The starting design is an 85-residue minibinder with four helices, directed at a GST N-terminal domain-containing protein from Dikarya. In the predictions it has no settled way of sitting on this target. Every structure and outcome here is computed, and nothing has been measured.

Target sequence: MLRTSLGSCRSLFTKPAPPSSRPTAISVRASTNPSSTYPTSLLQARPLRILSKMANNLYIADTPAEVSQAKGLHLITQNTPNGQATQIMLEELADAYGTTWTTTLINIMTNEQKKEWFLRLNPNGRIPVLVDNGQSPPFPIIETSAQLLYLLKFADKEDKFGFKDELERNVVLQWMFFWHGGGAPYQGQVNHFSRAAPEKIPYAINRYKNETLRVYGVLEIRLSGQFTGEPRDYLAGPGKGKYTVADIKTWPWVKGWERSGFTADEMKPFPHLLKWIDRIAARPAVQRGIGDKYVQK

Starting binder: GYDIDFEDFGSSPEGQKKAEEKLLELLDRYIEENADEITPEQAEKKREQVRQFVDNLYNGDPDDLAQLPFGDPKERVEEFLRWVR

Co-folded model of the target and the binder:
Amino acid sequence: MLRTSLGSCRSLFTKPAPPSSRPTAISVRASTNPSSTYPTSLLQARPLRILSKMANNLYIADTPAEVSQAKGLHLITQNTPNGQATQIMLEELADAYGTTWTTTLINIMTNEQKKEWFLRLNPNGRIPVLVDNGQSPPFPIIETSAQLLYLLKFADKEDKFGFKDELERNVVLQWMFFWHGGGAPYQGQVNHFSRAAPEKIPYAINRYKNETLRVYGVLEIRLSGQFTGEPRDYLAGPGKGKYTVADIKTWPWVKGWERSGFTADEMKPFPHLLKWIDRIAARPAVQRGIGDKYVQK
Amino acid sequence: GYDIDFEDFGSSPEGQKKAEEKLLELLDRYIEENADEITPEQAEKKREQVRQFVDNLYNGDPDDLAQLPFGDPKERVEEFLRWVR
């Protein structure tokens, strides 16, 4: 249910300054990209066709040679749950179809992903980025869910990880977007406030843990078959389901429940989810997709 | 290990500046101890990497950094210092 507090909006308008200036830390505007303050007049002076001709230099001198000289599919990643989703998909496609790609691992501790060469590929400044250098010009794909969908079209000719049927495809999208918008960001905040934040804030930790447990419960309802009549092995597909990009998107996050600080007692309500974790972990492509190939050395 | 506890500096801009100064002191000591192996250009690159790391530690993107196995601030500092040296 959407609730608006228009009746009490005076507080909302009078207190934006101190807390709102902090959330723009990802904006990296002042410290990492001095050109981020371009005047508005530069943008409004040019038609779209002319801008397309002028802004064709996806790769620049500062772009690492490993990236700018790559052929075909190139993955720029780090071994986080987001990176792992696309890493796993590519390993699955390698097993199924012999798909090939190349990889650059980047160090996100020094904001490499916030540098101009990376922002030209992804203005959000986050890994993973998938580039299809087989396109002319090269085509960067941002957002893990979009990368997975691109790779389905690119390589999954036999529908091993998706569906051609529109309703079954939509169910894949439903569970993919469920995790994309409501799972990953919330578990990510559990990780941040529990492990990474320089200050421990118990209220924030509990809030994000409780929401993440609720979301795990939604996955449990789906996998248990509580409202569909039979237990499932996978999130999408008829009957017991089929392993799809919906599972590939979700698994790298959920398998990390213990590292996020959840206990076995907290996970006890989710027996079908726990079995789903083990089922997917047993896949050779999954083991490679989270493994040593993607660890920075 | 290193004897830096960034929890003592807090989350303020002043704390960030103190953290940066402390890491640069450690790095400059390392650079001096290895002056025959580190060019002035390499030294300045390492200093810039320290400044970027501290800015990231204080103002960085929580969704990416927290997902690394060394997401705890002390662990991140230790791994960064191993890497930058």

Each mutant is made from the best design so far, called the parent, and compared with it. All swaps are in the binder.

## Mutant 1: P69N/W83Y

Loop residue Pro69 becomes asparagine, and Trp83 in helix 4 becomes tyrosine. Neither has an identifiable partner in the parent. The mutant ranks about level, and the starting design is retained. A more flexible loop residue and a smaller aromatic ring together leave the binder's placement unresolved.

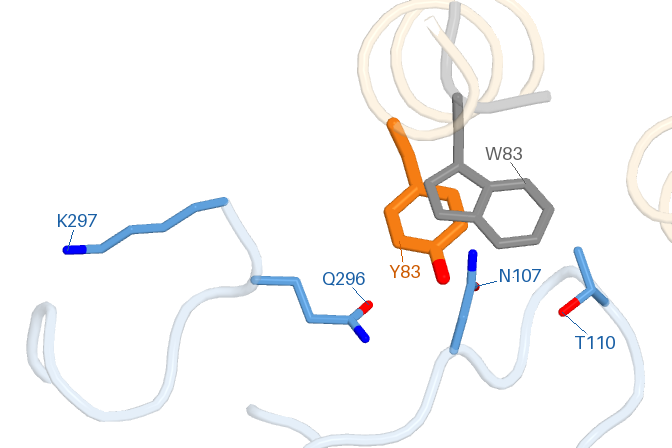
The W83Y swap, with the old side chain in gray, the new one in orange, and target Asn107, Thr110, Gln296 and Lys297 in blue. Each close-up shows one of several predicted models, with close polar atoms joined by dashes; only those that persist from model to model count as bonds in the text.

## Mutant 2: L68Y

Tyrosine replaces Leu68, a loop residue just past helix 3 with no assignable contacts. Predicted affinity is far higher, and this mutant becomes the parent.

The binder now adopts a defined pose, with Tyr68 lying against target Ile108 and Met109. The broad ring probably covers this hydrophobic patch better than leucine can. As the only swap, it gets the credit.

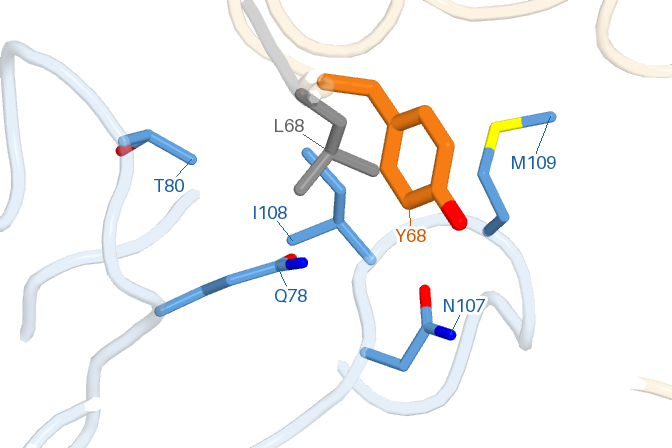
L68Y with target Gln78, Thr80, Asn107, Ile108 and Met109.

## Mutant 3: D63T/D64E

Neighbouring aspartates in helix 3 become threonine and glutamate. Asp63 forms a salt bridge with target Arg126, while Asp64 touches target Ile108, hydrogen-bonds to Gln113 and pairs with Lys114.

The mutant ranks far lower and is dropped. It has no reliable pose, perhaps because position 63 loses its charge or because the longer glutamate fits poorly at 64.

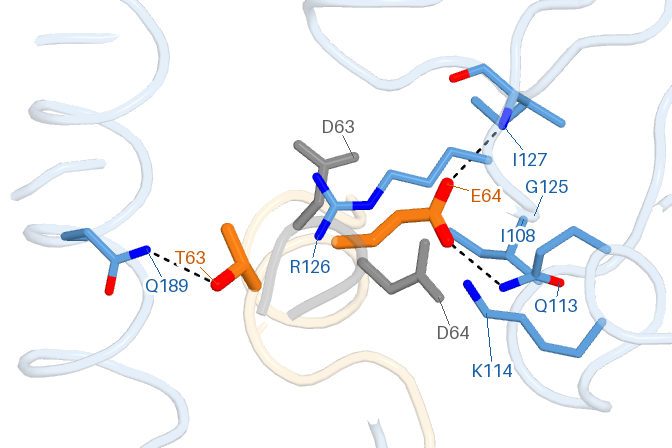
D63T/D64E with target residues including Ile108, Gln113, Lys114 and Arg126.

## Mutant 4: F6A/P69L

Both swaps fall in loops. Phe6 only grazes target Pro198, and Pro69 brushes target Gln78 and Arg259. The pair is predicted to weaken binding greatly, so the parent stays.

The binder's placement becomes uncertain, which such light contacts do not explain. Proline's rigidity may help position the adjacent Tyr68, or Phe6 may support the fold.

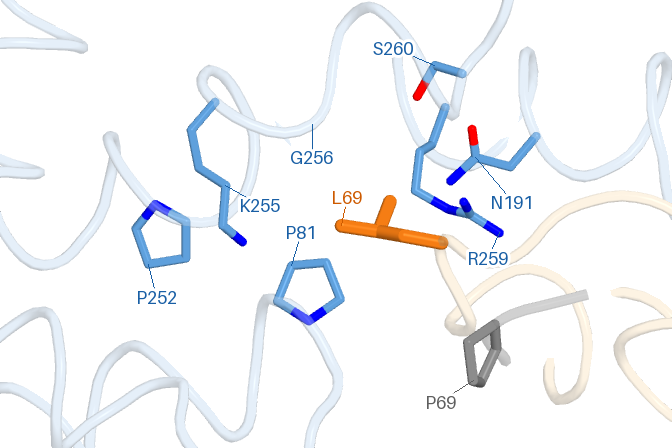
P69L with target residues including Pro81, Asn191 and Arg259.

## Mutant 5: E7Q/N56I

Loop residue Glu7, salt-bridged to target Lys200, becomes glutamine. Asn56 in helix 2, which rests on target Met109 and hydrogen-bonds to its backbone and to Asn111, becomes isoleucine. The mutant outperforms the parent in silico, and both swaps are carried forward.

Gln7 hydrogen-bonds to the target backbone at Phe193 and Ala197 and lies along Pro198, Glu199 and Lys200. Ile56 fits against target Met109, Thr110 and Asn111. Elsewhere, binder Gly10 gains a backbone-to-backbone hydrogen bond with target Pro198, and binder Pro73 meets target Arg195. Unlike glutamate, glutamine can donate hydrogen bonds to backbone carbonyls, while isoleucine suits a methionine neighbour. Either or both could account for the gain.

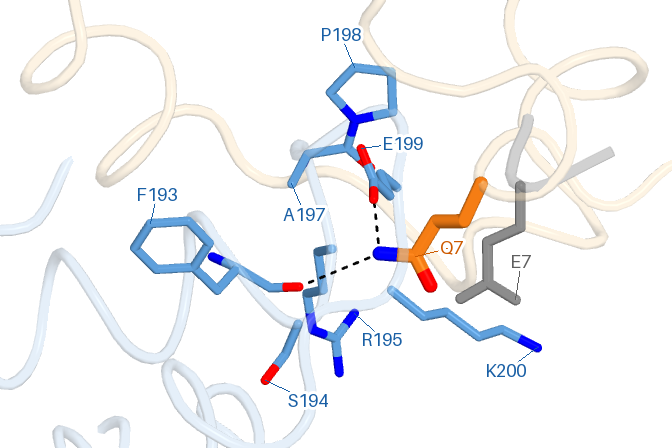
E7Q with target residues including Phe193, Ala197, Pro198 and Lys200.

## Mutant 6: D61W/R76Q

Tryptophan replaces Asp61, a loop residue salt-bridged to target Lys114 and Arg126. Glutamine replaces Arg76 in helix 4, which hydrogen-bonds to the backbone of target Arg195.

Predicted affinity is far lower, and neither swap is kept. No dependable pose emerges. A bulky neutral ring between positive charges is a plausible cause, though the shorter reach at 76 may contribute.

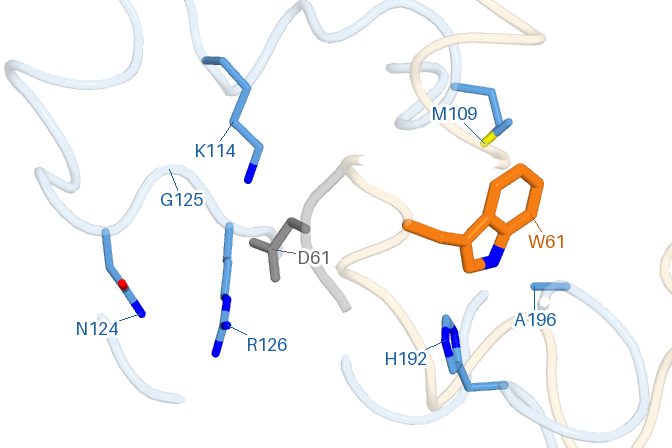
D61W laid onto the parent's pose, with target residues including Lys114, Asn124 and Arg126.

## Mutant 7: D64V/F80M

Asp64, with its contact to target Ile108 and polar links to Gln113 and Lys114, now becomes valine. Phe80 in helix 4, which has no consistent target contact, becomes methionine. This mutant ranks higher and takes over as parent.

Val64 nestles against target Ile108 and Met109, while Met80 still lacks a steady partner. Binder Phe6 settles onto target Pro198, and the binder's Ser11 backbone bonds to target Glu199. In exchange, the binder loses polar links from Gln7 to target Ala197, Asp63 to target Arg126, and Gln67 to target Asn82. Hydrophobic packing at 64 may be worth more than a salt bridge, although an indirect effect of Met80 cannot be excluded.

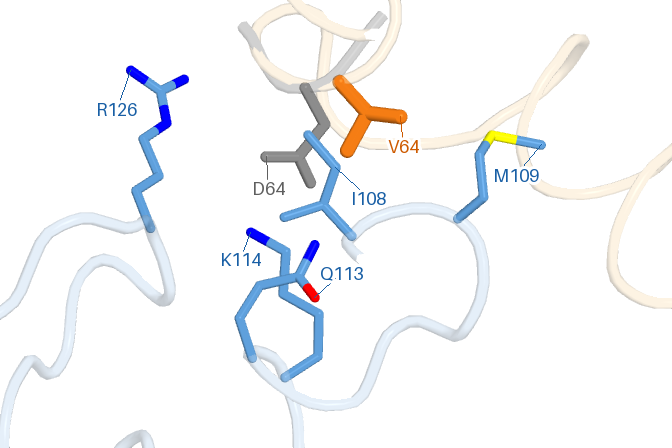
D64V with target Ile108, Met109, Gln113, Lys114 and Arg126.

## Mutant 8: A66S/Y68L

Ala66 in helix 3, which sits against target Gly188 and bonds through its backbone to target Asn191, becomes serine. Tyr68, covering target Gln78, Ile108 and Met109, reverts to leucine. The mutant underperforms by a wide margin in silico and is set aside.

The pose shifts. Ser66 touches target Pro81 and bonds through its backbone to target Arg259, while the Leu68 backbone bonds to target Arg195 and Arg259. Binder Gly10 loses its bond to target Pro198. Given mutant 2, removing the ring is the likelier cause, but serine is not tested alone.

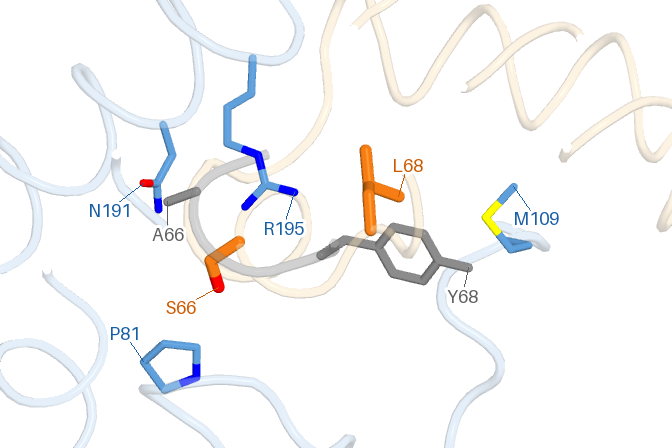
A66S/Y68L with the parent laid onto the new pose, showing target Pro81, Met109, Asn191 and Arg195.

## Mutant 9: A66H/P73D

Histidine replaces Ala66 opposite target Gly188, and aspartate replaces Pro73, which leans on target Arg195 from helix 4. Together they are predicted to weaken binding sharply, leaving the parent in place.

The binder no longer docks in a definite way. Histidine may be too large for alanine's space, and a possible charge pair with Arg195 may not make up for proline's shape.

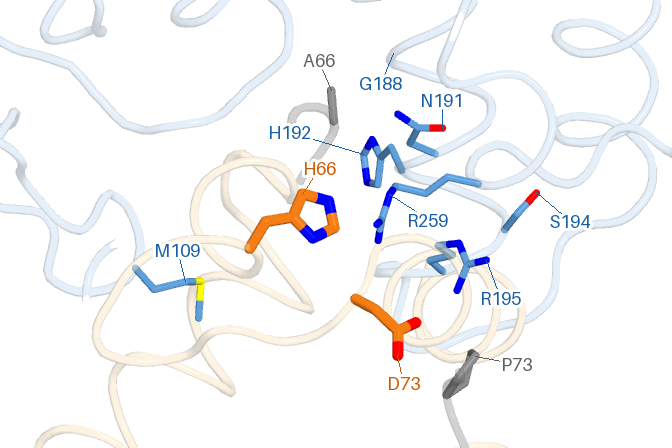
A66H/P73D laid onto the parent's pose, with target residues including Gly188, Asn191 and Arg195.

## Mutant 10: A66Y/Q67T

Ala66 becomes tyrosine, and its helix neighbour Gln67 becomes threonine. Gln67 contacts target Thr80, Asn82 and Trp253, hydrogen-bonding to Thr80 and the Asn82 backbone.

The mutant ranks far below the parent and is discarded. Its pose is unresolved. Crowding against target Gly188 is again plausible, and threonine is probably too short to reproduce glutamine's bonds.

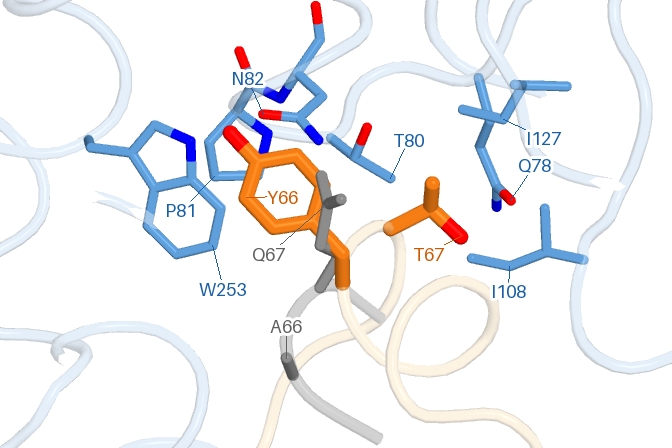
A66Y/Q67T laid onto the parent's pose, with target residues including Thr80, Asn82 and Trp253.

## Mutant 11: D8N

Loop residue Asp8, in glancing contact with target Pro198, becomes its neutral amide. Predicted affinity is much lower, so aspartate stays.

Asn8 has no persistent target contact, and the binder shifts. Its Gln7 gains a backbone bond with target Pro198 but stops packing against Pro198 and Lys200, and its Gly10 loses the bond to Pro198. The contacts at position 8 do not explain this, though the charge may help shape the loop.

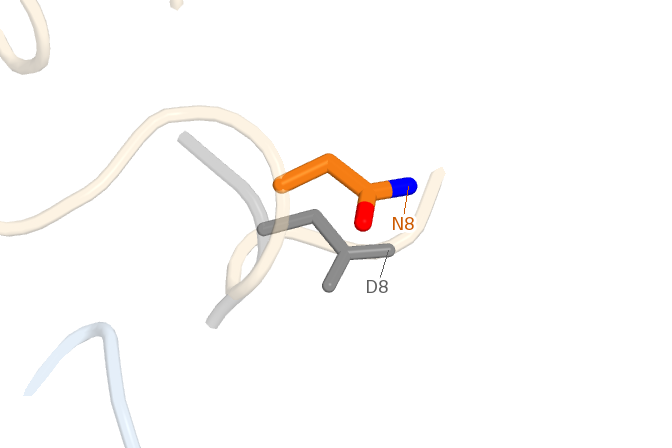
D8N with the parent laid onto the new pose, and no target residue near enough to draw.

## Mutant 12: F6H/D63Y

Phe6, resting on target Pro198, becomes histidine, and Asp63, against target Arg126, becomes tyrosine. In silico the mutant greatly underperforms the parent, which is retained.

His6 touches target Ala196 and bonds to its backbone. Tyr63 contacts target Asn82, Arg126 and Ile127, bonding to the Ile127 backbone. However, binder Gly10 loses its bond to target Pro198, and binder Pro73 leaves target Arg195. New local contacts apparently need not repay losses elsewhere.

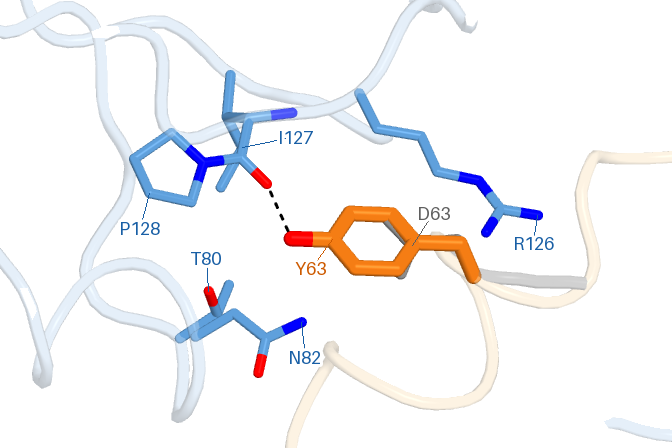
D63Y with target Thr80, Asn82, Arg126, Ile127 and Pro128.

## Mutant 13: I56P/P73V

Proline replaces Ile56, which contacts target Met109, Thr110 and Asn111, and valine replaces Pro73 beside target Arg195. The mutant ranks far lower and is not kept.

No clear pose remains. Proline lacks the backbone hydrogen that helices use for bonding, so it may distort helix 2, though the swap at 73 could share the blame.

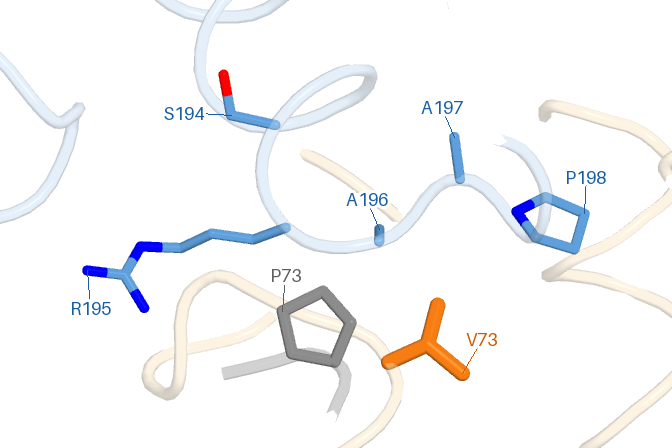
P73V laid onto the parent's pose, with target Ser194 through Pro198.

## Mutant 14: L65N

Leu65 in helix 3, tucked against target His192 and Ala196, becomes asparagine. The swap is predicted to weaken binding substantially, and the parent stands.

Asn65 keeps both neighbours and adds a hydrogen bond to His192. Yet binder Phe6 leaves target Pro198, and the backbones of binder Ser11 and Phe70 lose their bonds to target Glu199 and Arg195, respectively. Stripping water from a polar amide probably costs more here than the new bond returns.

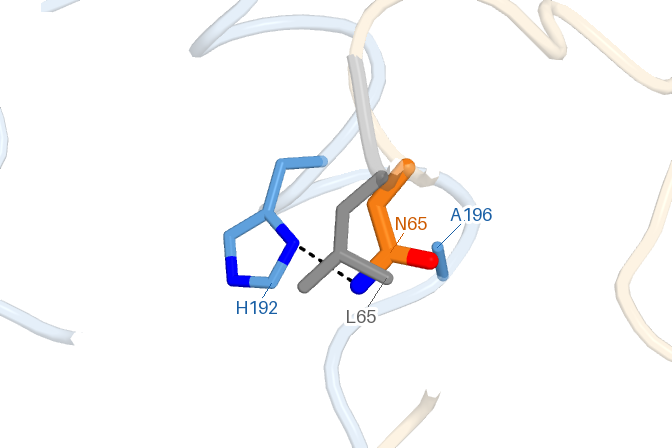
L65N with target His192 and Ala196.

## The final design and what the target favors

The best design is mutant 7, which carries E7Q/N56I/D64V/L68Y/F80M. It ranks far higher than the start, and its interface is predicted with confidence.

Final binder: GYDIDFQDFGSSPEGQKKAEEKLLELLDRYIEENADEITPEQAEKKREQVRQFVDILYNGDPDVLAQYPFGDPKERVEEMLRWVR

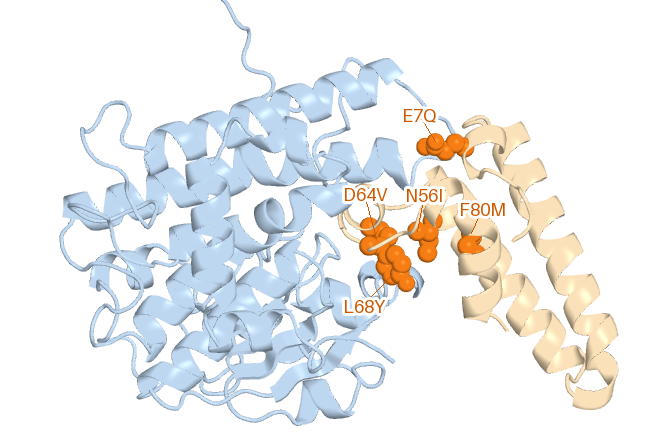
The final complex, with the target in pale blue, the binder in pale orange, and side chains that differ from the start as orange spheres.

The predictions favor hydrophobic cover over target Ile108 and Met109. The clearest evidence is for tyrosine at binder position 68. Branched nonpolar residues at 56 and 64 appear to help, though each arrives with another swap. Against target His192 and Ala196, nonpolar leucine is preferred at binder position 65, and small alanine appears to suit position 66.

Around this core, the favored binder has aspartate at 61 for target Lys114 and Arg126, aspartate at 63 beside Arg126, and glutamine at 67 reaching target Thr80 and Asn82. Its Pro73 and Arg76 meet target Arg195. Its loop bearing Phe6, Gln7, Asp8 and Gly10 follows the target loop around Pro198.

The predictions argue against asparagine at 8 or 65 and against leucine at 68. Less directly, because those swaps come in pairs, they disfavor bulk at 61, 63 or 66, proline at 56, and replacing the prolines at 69 and 73.